# Replacements in an antibody Fv against Acinetobacter RecX

The target is the regulatory protein RecX from Acinetobacter.

Target sequence: MGFFNTSDQDNHVHNLLLNKKEILMEYRVDVLVEKYIGASKEIQQIIVQILKERGYSSREIEHMLKENK

Starting Fv, numbered sequentially along each chain: VH: QVQLVESGGGVVQPGRSLRLSCAASGFTFGLIRMHWVRQAPGKGLEWVAVIFVPGIITYSVDSVKGRFTISRDNSKNTLFLQMNSLRAEDTAVYYCAKQGVGMRPKRMSGVWGQGTTVTVSS VL: QSVLTQPPSVSAAPGQKVTISCSGSSSIFGKNLFSWYQQLPGTAPKLLIYDDNKRPSGIPDRFSGSKSGTSTTLGITGLQTGDEADYYCGTFDDSRNELVFGGGTKLTVL

A model of the two together, with the target as the first chain:
């Protein structure tokens, strides 16, 4: 890990994000779109990643997540 | 139970218009790409058009560009095909099809309607 | 002319095995997963195989799919007269944003 952190710190953060993704990837798409609203930046990035893995295009994801708050 | 039911076919003269409808149930319609596929008598399957999620992006086969418009009303779970300037070669059974198998919306369609027949003849 | 090439017909006796091939360019085969559809006379197409080799619930295991190189193959064992139908391979071509189908194969069970 470059200048920034120890390797143990990087492994912990990585494992935490994997656990969050494992939980989120069990949800239906409509639930993921709802959870995106107001979520942290990290959770939002995970939701986008899951939607890409399910086969939505980047333009589709943009339109799906483009919701008024 | 996923269901797709097409309607709006009929017999019309060349140059006329028809609007096909496809009523959908049993899935979250607004989050699924939808297609029209047609089959002329005695012929194979021909893709006609797709509408992406949530309904802005569309693509169609070159032979119908400028004449056919795919659209959707997500609040009514309904897919449409507006067919203008109909030609004899548009004569076919028209199927609507849901794209996706299981949780994979990008995959080939696993669910088709029973079709609606369009006959274009003088 | 279909982008995916299938033989126009195949035939075999009840109880025998047939294979139906579907071939295309390296570009369409390198990125896409293939499906097979059965169309009985006067009916809509029915999904038999998806993701190259997977069967939906309710499809018997005498139907199988495989993919190798620039070809996908539907296998049918223990042929029955009720298998007499048209068979189509197909895929969603992500690069062109369209469904692509083979020209179809008529199976006759004699």
């Amino acid at each position: 890990m470059g200048f920034f952190n120890t390797s143990d710190q990087d492994n912990h953060v990585h494992n935490l994000l994997l656990n969050k993704k494992e939980i989120l990837m069990e949800y239906r798409v409509d639930v993921l779109v709802e959870k995106y609203i107001g979520a942290s930046k990290e959770i939002q990035q995970i939701i986008v990643q899951i939607l890409k893995e399910r086969g939505y295009s980047s333009r589709e994801i943009e339109h799906m997540l483009k919701e008024n708050k | 139970q996923v269901q797709l039911v097409e309607s709006g076919g009929g017999v019309v003269q060349p140059g006329r218009s028809l609007r096909l409808s496809c009523a959908a149930s049993g899935f979250t319609f607004g989050l699924i790409r939808m297609h029209w596929v047609r089959q002329a008598p005695g012929k194979g399957l021909e893709w006609v058009a797709v509408i992406f999620v949530p309904g802005i992006i569309t693509y169609s086969v070159d032979s119908v560009k400028g004449r056919f418009t795919i659209s959707r009303d997500n609040s009514k779970n309904t897919l449409f095909l507006q067919m203008n300037s109909l030609r004899a070669e548009d004569t076919a059974v028209y199927y609507c099809a849901k794209q996706g198998v299981g949780m994979r919306p990008k995959r080939m369609s696993g669910v088709w309607g029973q079709g609606t027949t369009v006959t274009v003849s003088s | 002319q279909s982008v995916l090439t299938q033989p126009p017909s195949v035939s075999a006796a009840p109880g025998q095995k047939v294979t139906i091939s579907c071939s295309g360019s390296s570009s369409i085969f390198g990125k896409n997963l293939f499906s097979w559809y059965q169309q009985l006379p006067g009916t809509a197409p029915k999904l038999l195989i998806y993701d190259d080799n997977k069967r939906p619930s309710g499809i018997p295991d005498r139907f199988s799919g495989s993919k190798s190189g620039t070809s996908t193959t539907l296998g049918i064992t223990g042929l029955q007269t009720g298998d007499e139908a048209d068979y189509y391979c197909g895929t969603f071509d992500d690069s062109r944003n369209e469904l692509v189908f083979g020209g179809g194969t008529k199976l006759t069970v004699l």

All structures and binding outcomes here come from computation, not from experimental measurement.

## Trial 1: VH R33T

Threonine replaces VH Arg33 in CDR-H1, which forms a salt bridge with target Glu60 and a hydrogen bond to the backbone of target Gly55. The replacement is predicted to weaken binding, so the starting Fv remains the working design. The variant has no reliably modelled position on RecX. Threonine is short and uncharged, and probably cannot reproduce either interaction.

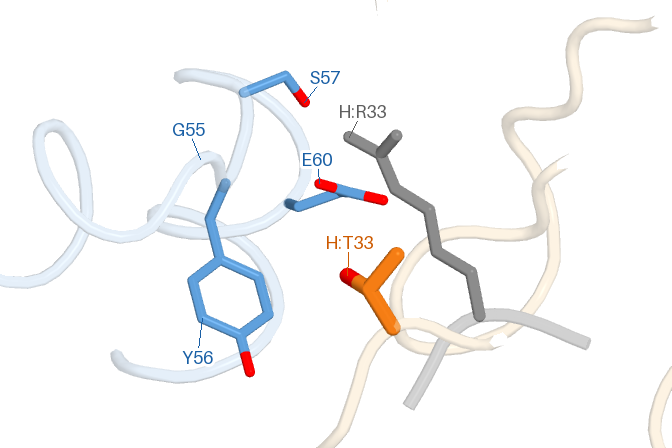
VH R33T, with the old side chain gray, the new one orange, and target Gly55, Tyr56, Ser57 and Glu60 blue. Dashes in these pictures mark polar contacts in a single prediction; the text goes by what most predictions agree on, which may be fewer bonds.

## Trial 2: VH L31K

VH Leu31, also in CDR-H1, becomes lysine. The leucine rests against target Val29, Asp30 and Met64 and makes a backbone hydrogen bond to target Tyr56. Predicted binding weakens, and leucine stays. The modelled complex is too uncertain to assign new contacts. A likely cost is placing a charge against the nonpolar Val29 and Met64, even with the acidic Asp30 nearby.

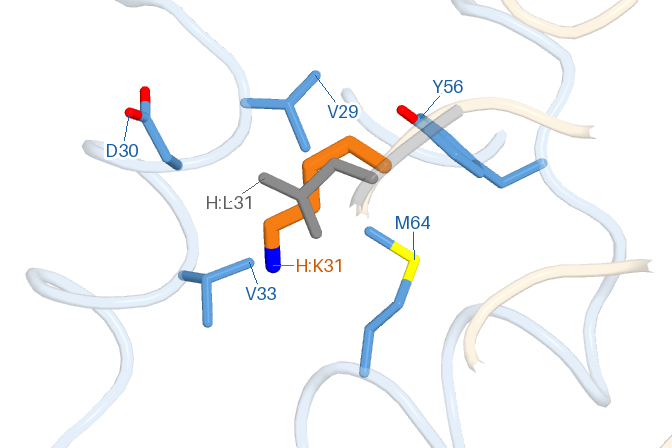
VH L31K, overlaid on the working design's pose, with target Val29, Asp30, Val33, Tyr56 and Met64.

## Trial 3: VH L31N

Asparagine now takes the place of VH Leu31 beside target Val29, Asp30, Tyr56 and Met64. This is predicted to weaken binding and is not kept. No dependable binding geometry emerges. Asparagine is near leucine in size but polar, so the two replacements together suggest that this patch needs a hydrophobic partner.

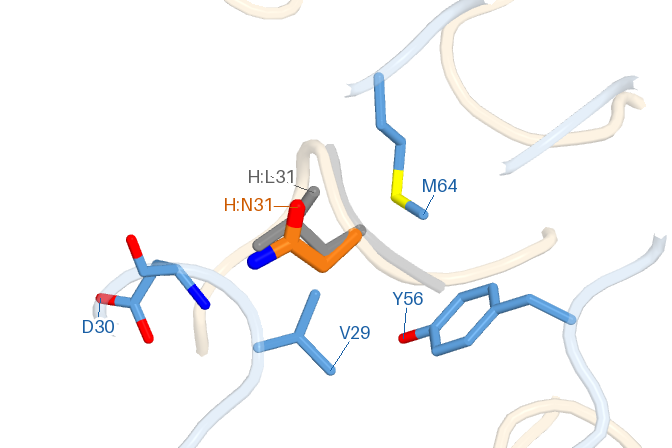
VH L31N with target Val29, Asp30, Tyr56 and Met64.

## Trial 4: VH T28P + R33P

Prolines replace VH Thr28, which lies against target Asp30, and VH Arg33, the partner of target Gly55 and Glu60. The pair is predicted to weaken binding, leaving the working design unchanged. Where the variant sits is unclear. Proline cannot supply the arginine's salt bridge and may also distort CDR-H1, but the effects of the two replacements cannot be separated.

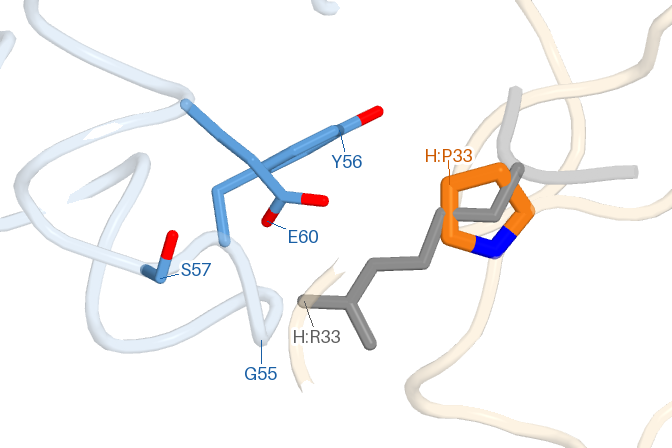
VH R33P with target Gly55, Tyr56, Ser57 and Glu60.

## Trial 5: VH R33V

Valine is tried in place of VH Arg33, which reaches the target's Gly55 backbone and Glu60 carboxylate. The prediction is weaker binding, and arginine is retained. The variant yields no trustworthy contacts. Valine resembles a nonpolar threonine, and their shared outcome suggests that the missing reach and charge matter more than the polarity of a short side chain.

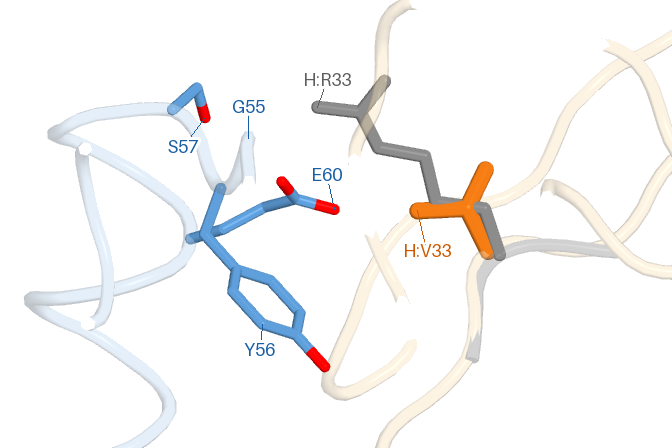
VH R33V, superposed on the working design's pose, with target Gly55, Tyr56, Ser57 and Glu60.

## Trial 6: VH T28R

VH Thr28, in contact with target Asp30, becomes arginine. Predicted binding is essentially unchanged, and the working design keeps threonine.

The new arginine forms a salt bridge with Asp30, but also lies against the target's own Arg28, bringing two positive charges together. Attraction and repulsion may roughly cancel. Elsewhere, VH Ile57 gains contact with target His63 and VH Pro105 with target Gly55, while VH Val53 loses its packing against target Glu60.

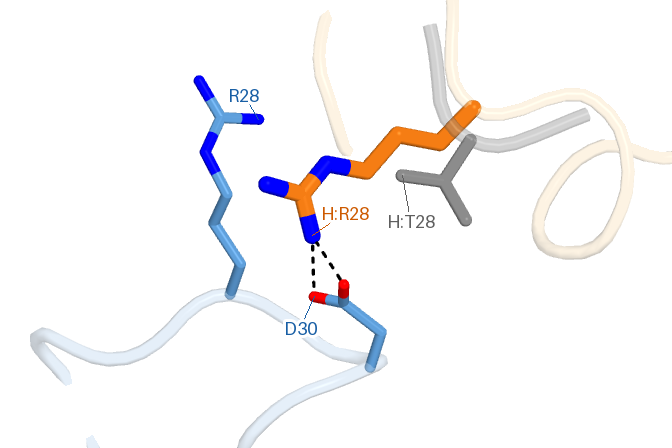
VH T28R with target Arg28 and Asp30.

## Trial 7: VH T28N + P105F

Asparagine replaces VH Thr28 next to target Asp30, and phenylalanine replaces VH Pro105, a CDR-H3 residue touching target Arg54 and Tyr56. Together they are predicted to weaken binding, and neither is carried forward. The Fv cannot be placed with confidence. Exchanging proline for a bulky aromatic residue could reshape CDR-H3, although the asparagine may also contribute.

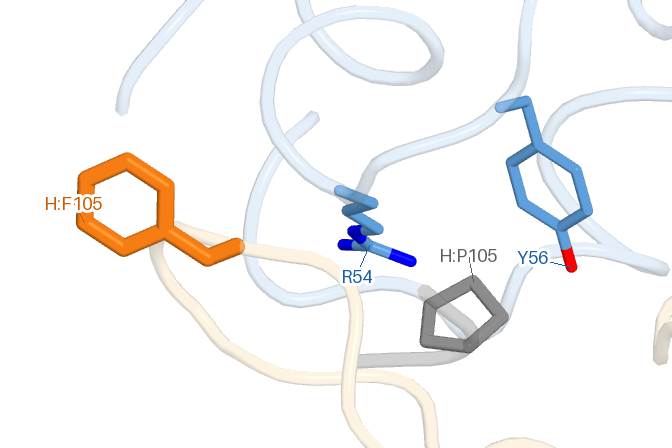
VH P105F, overlaid on the working design's pose, with target Arg54 and Tyr56.

## Trial 8: VH F52Y + V53Y

Two CDR-H2 neighbours become tyrosine. VH Phe52 leans on target Glu60, while VH Val53 touches target Glu60 and Met64 and makes a backbone hydrogen bond to Glu60. Binding is predicted to weaken, so both replacements are dropped. The resulting arrangement is uncertain. Tyrosine may be too large for the valine's space against the target helix, but a cost from the added hydroxyl at position 52 cannot be excluded.

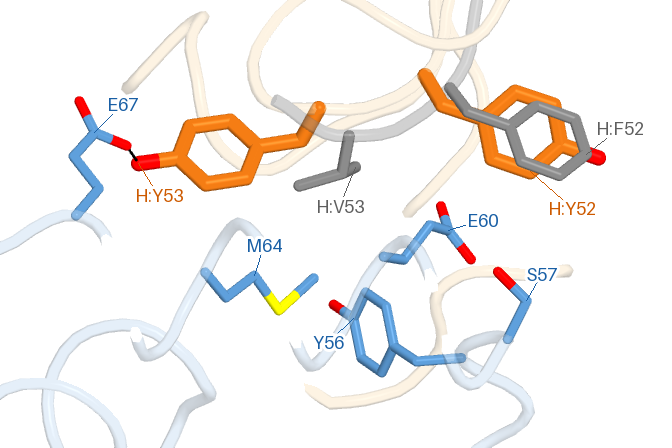
VH F52Y + V53Y with target Tyr56, Ser57, Glu60, Met64 and Glu67.

## Trial 9: VH I57D

Aspartate replaces VH Ile57, a CDR-H2 residue resting against target Arg59. The replacement is predicted to strengthen binding and enters the working design.

VH Asp57 forms a salt bridge with Arg59, and in CDR-H3, VH Met103 gains a backbone hydrogen bond to target Arg54. The likely benefit is charge complementarity: isoleucine offers the arginine only a nonpolar surface, whereas a carboxylate can pair with its charged end.

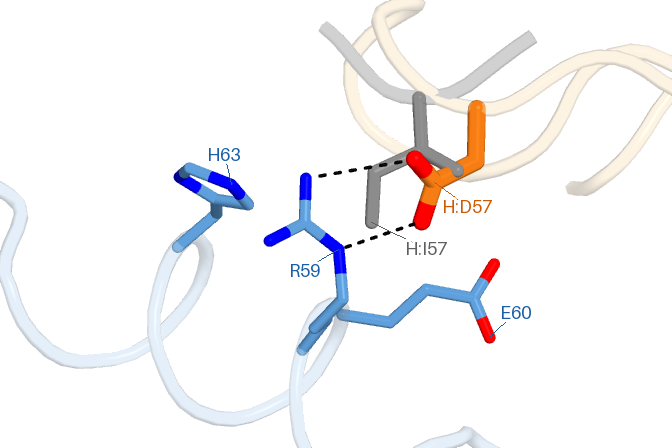
VH I57D with target Arg59, Glu60 and His63.

## Trial 10: VH R33H

Histidine replaces VH Arg33, which in the working design packs against target Glu60, forms a salt bridge with it and hydrogen-bonds to the target Gly55 backbone. Predicted binding weakens sharply, and arginine stays. No clear docking arrangement is found. Histidine can form hydrogen bonds, but it is shorter and mostly uncharged at neutral pH, so it probably cannot span both partners.

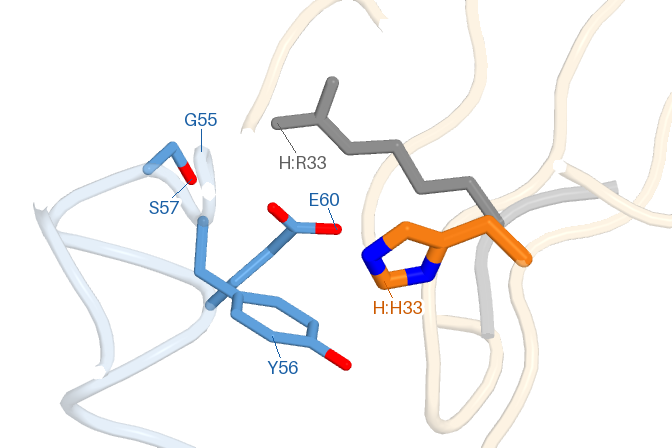
VH R33H, superposed on the working design's pose, with target Gly55, Tyr56, Ser57 and Glu60.

## Trial 11: VH M103P

VH Met103 in CDR-H3 becomes proline. The methionine touches target Arg28 and makes a backbone hydrogen bond to target Arg54. Stronger binding is predicted, and Pro103 joins Asp57 in the working design.

Proline keeps the hydrogen bond and gives up the Arg28 contact, so the contacts alone do not explain the gain. One possibility is that its ring stiffens the loop in a shape suited to RecX.

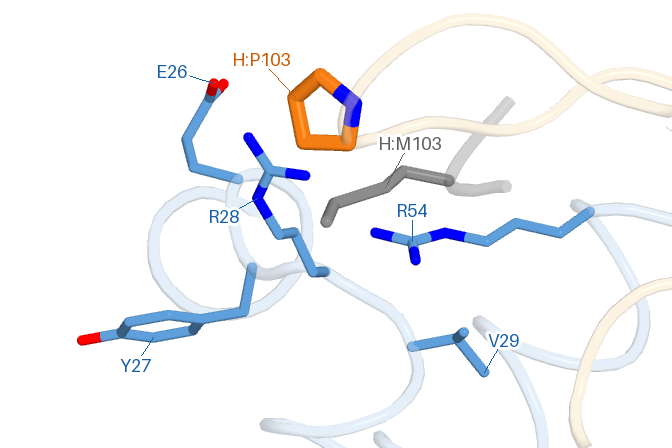
VH M103P with target Glu26, Tyr27, Arg28, Val29 and Arg54.

## Trial 12: VH R33Y + P54L

Tyrosine replaces VH Arg33 opposite target Gly55 and Glu60, and leucine replaces VH Pro54, which meets target His63 from CDR-H2. The combination is predicted to weaken binding greatly and is discarded. Its contacts cannot be assigned reliably. Tyrosine has length but no positive charge, so losing the salt bridge is a plausible cause; the leucine's share is unknown.

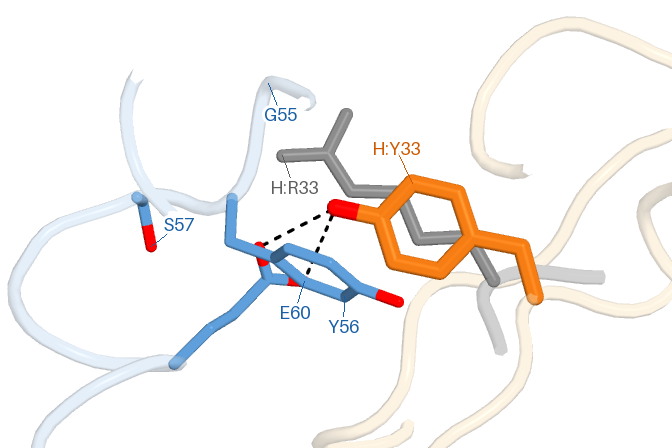
VH R33Y with target Gly55, Tyr56, Ser57 and Glu60.

## Trial 13: VH R33H + P105K

VH Arg33, bonded to target Gly55 and Glu60, becomes histidine, while VH Pro105, now touching target Arg54, becomes lysine. A large weakening of binding is predicted, and the working design stands. The variant has no well-defined placement. Histidine alone already brings a large predicted loss, so this says little about lysine, although a positive charge near Arg54 could be unfavourable.

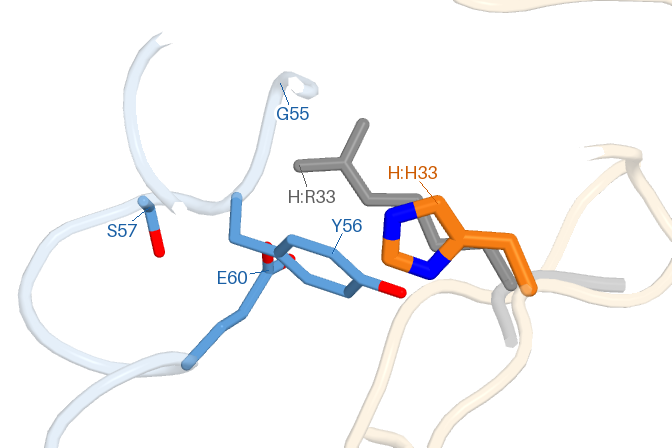
VH R33H with target Gly55, Tyr56, Ser57 and Glu60.

## Trial 14: VH G30K + I32F

In CDR-H1, lysine replaces VH Gly30, which has no consistent contact with RecX, and phenylalanine replaces VH Ile32, which only grazes target Val29 and Tyr56. The pair is predicted to strengthen binding, and both are carried forward.

VH Phe32 settles against Val29, while VH Lys30 finds no regular partner. Fuller hydrophobic contact from the larger ring is a reasonable explanation, but neither replacement is tested alone, and the lysine could act indirectly on the loop.

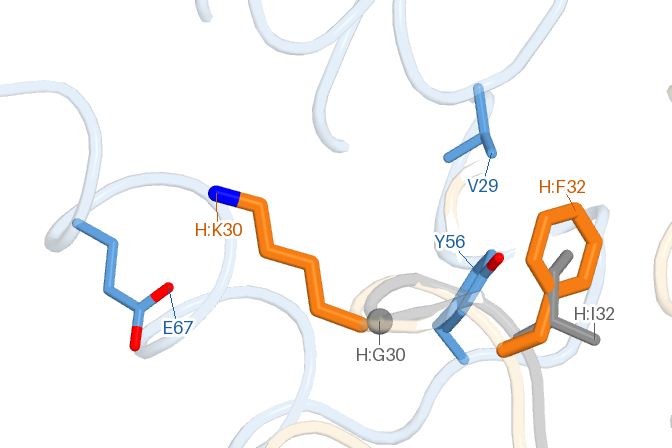
VH G30K + I32F with target Val29, Tyr56 and Glu67.

## Trial 15: VH F52W + M108D

Tryptophan replaces VH Phe52, which touches target Glu60, and aspartate replaces VH Met108, a CDR-H3 residue with no persistent target contact. Predicted binding strengthens, and the working design takes both.

VH Trp52 covers target Ser57 as well as Glu60. VH Asp108 forms a salt bridge with target Arg54, hydrogen-bonds to the target Val29 backbone and lies against target Arg28. Nearby, VH Arg104 gains a salt bridge with target Glu26, and VH Arg107 meets target Arg28 despite their like charges. The broader ring and the new polar network may both help, in proportions this trial cannot resolve.

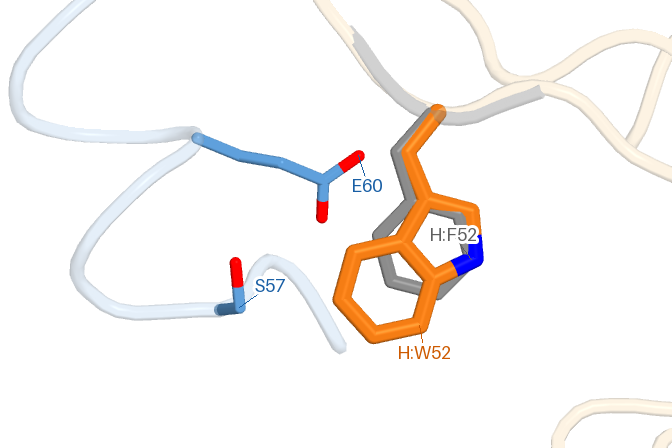
VH F52W with target Ser57 and Glu60.

## Trial 16: VH P54Y

VH Pro54, which rests on target His63, becomes tyrosine. The replacement is predicted to weaken binding, so proline stays.

The tyrosine reaches target Met64 as well as His63. VH Val53 gains contact with target Tyr56, and VH Ile56 with target Arg59 and Glu60. However, VH Arg33 loses its hydrogen bond to the target Gly55 backbone, and VH Pro103 no longer packs against target Arg54. The larger residue may shift the Fv enough to trade well-placed interactions for less useful ones.

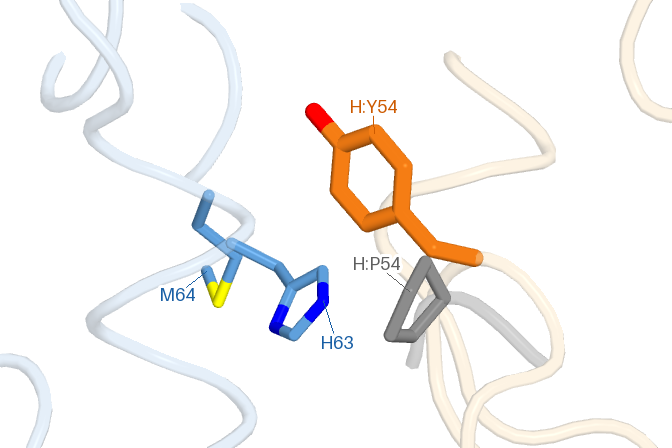
VH P54Y with target His63 and Met64.

## The resulting design and what RecX favours

The best design overall carries VH G30K + I32F + F52W + I57D + M103P + M108D, with VL unchanged. It is predicted to bind far more strongly than the starting Fv, and its interface is modelled with confidence.

Final sequence: VH: QVQLVESGGGVVQPGRSLRLSCAASGFTFKLFRMHWVRQAPGKGLEWVAVIWVPGIDTYSVDSVKGRFTISRDNSKNTLFLQMNSLRAEDTAVYYCAKQGVGPRPKRDSGVWGQGTTVTVSS VL: QSVLTQPPSVSAAPGQKVTISCSGSSSIFGKNLFSWYQQLPGTAPKLLIYDDNKRPSGIPDRFSGSKSGTSTTLGITGLQTGDEADYYCGTFDDSRNELVFGGGTKLTVL

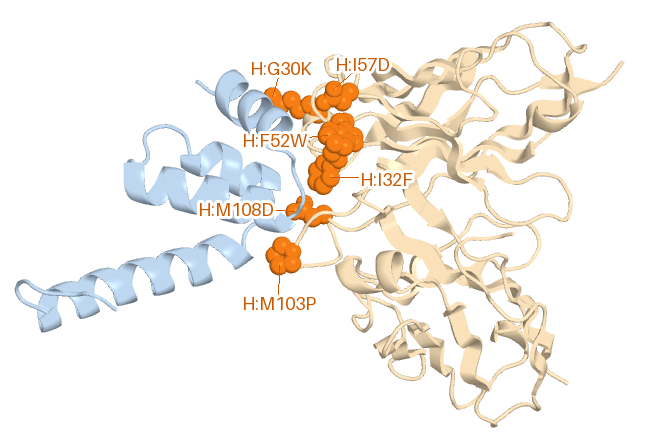
The whole final complex, with RecX pale blue, the Fv pale orange and the side chains that differ from the start as orange spheres.

The predictions favour an interface carried by the three VH loops. In CDR-H1, they prefer arginine at position 33, long and charged enough to engage both target Glu60 and the Gly55 backbone. Position 31 suits a hydrophobic leucine against target Val29, Val33 and Met64. Phenylalanine at 32, favoured together with lysine at 30, adds to that patch. Position 28 accepts threonine or arginine beside target Asp30.

In CDR-H2, the predictions favour aspartate at 57 opposite target Arg59, with compact Val53 and Pro54 against the target helix bearing Glu60, His63 and Met64. In CDR-H3, they favour proline at 103 beside target Arg54. An aspartate at VH 108, facing that same arginine, and a tryptophan at VH 52 are supported as a pair.

The predictions argue against replacing VH Arg33, putting polar or charged residues at VH 31, or placing a bulky ring at VH 54. Enlarging VH Val53 and replacing VH Pro105 also look unfavourable, though that evidence comes only from paired replacements. Extra contacts bring no predicted gain in the variants where they come at the cost of existing ones.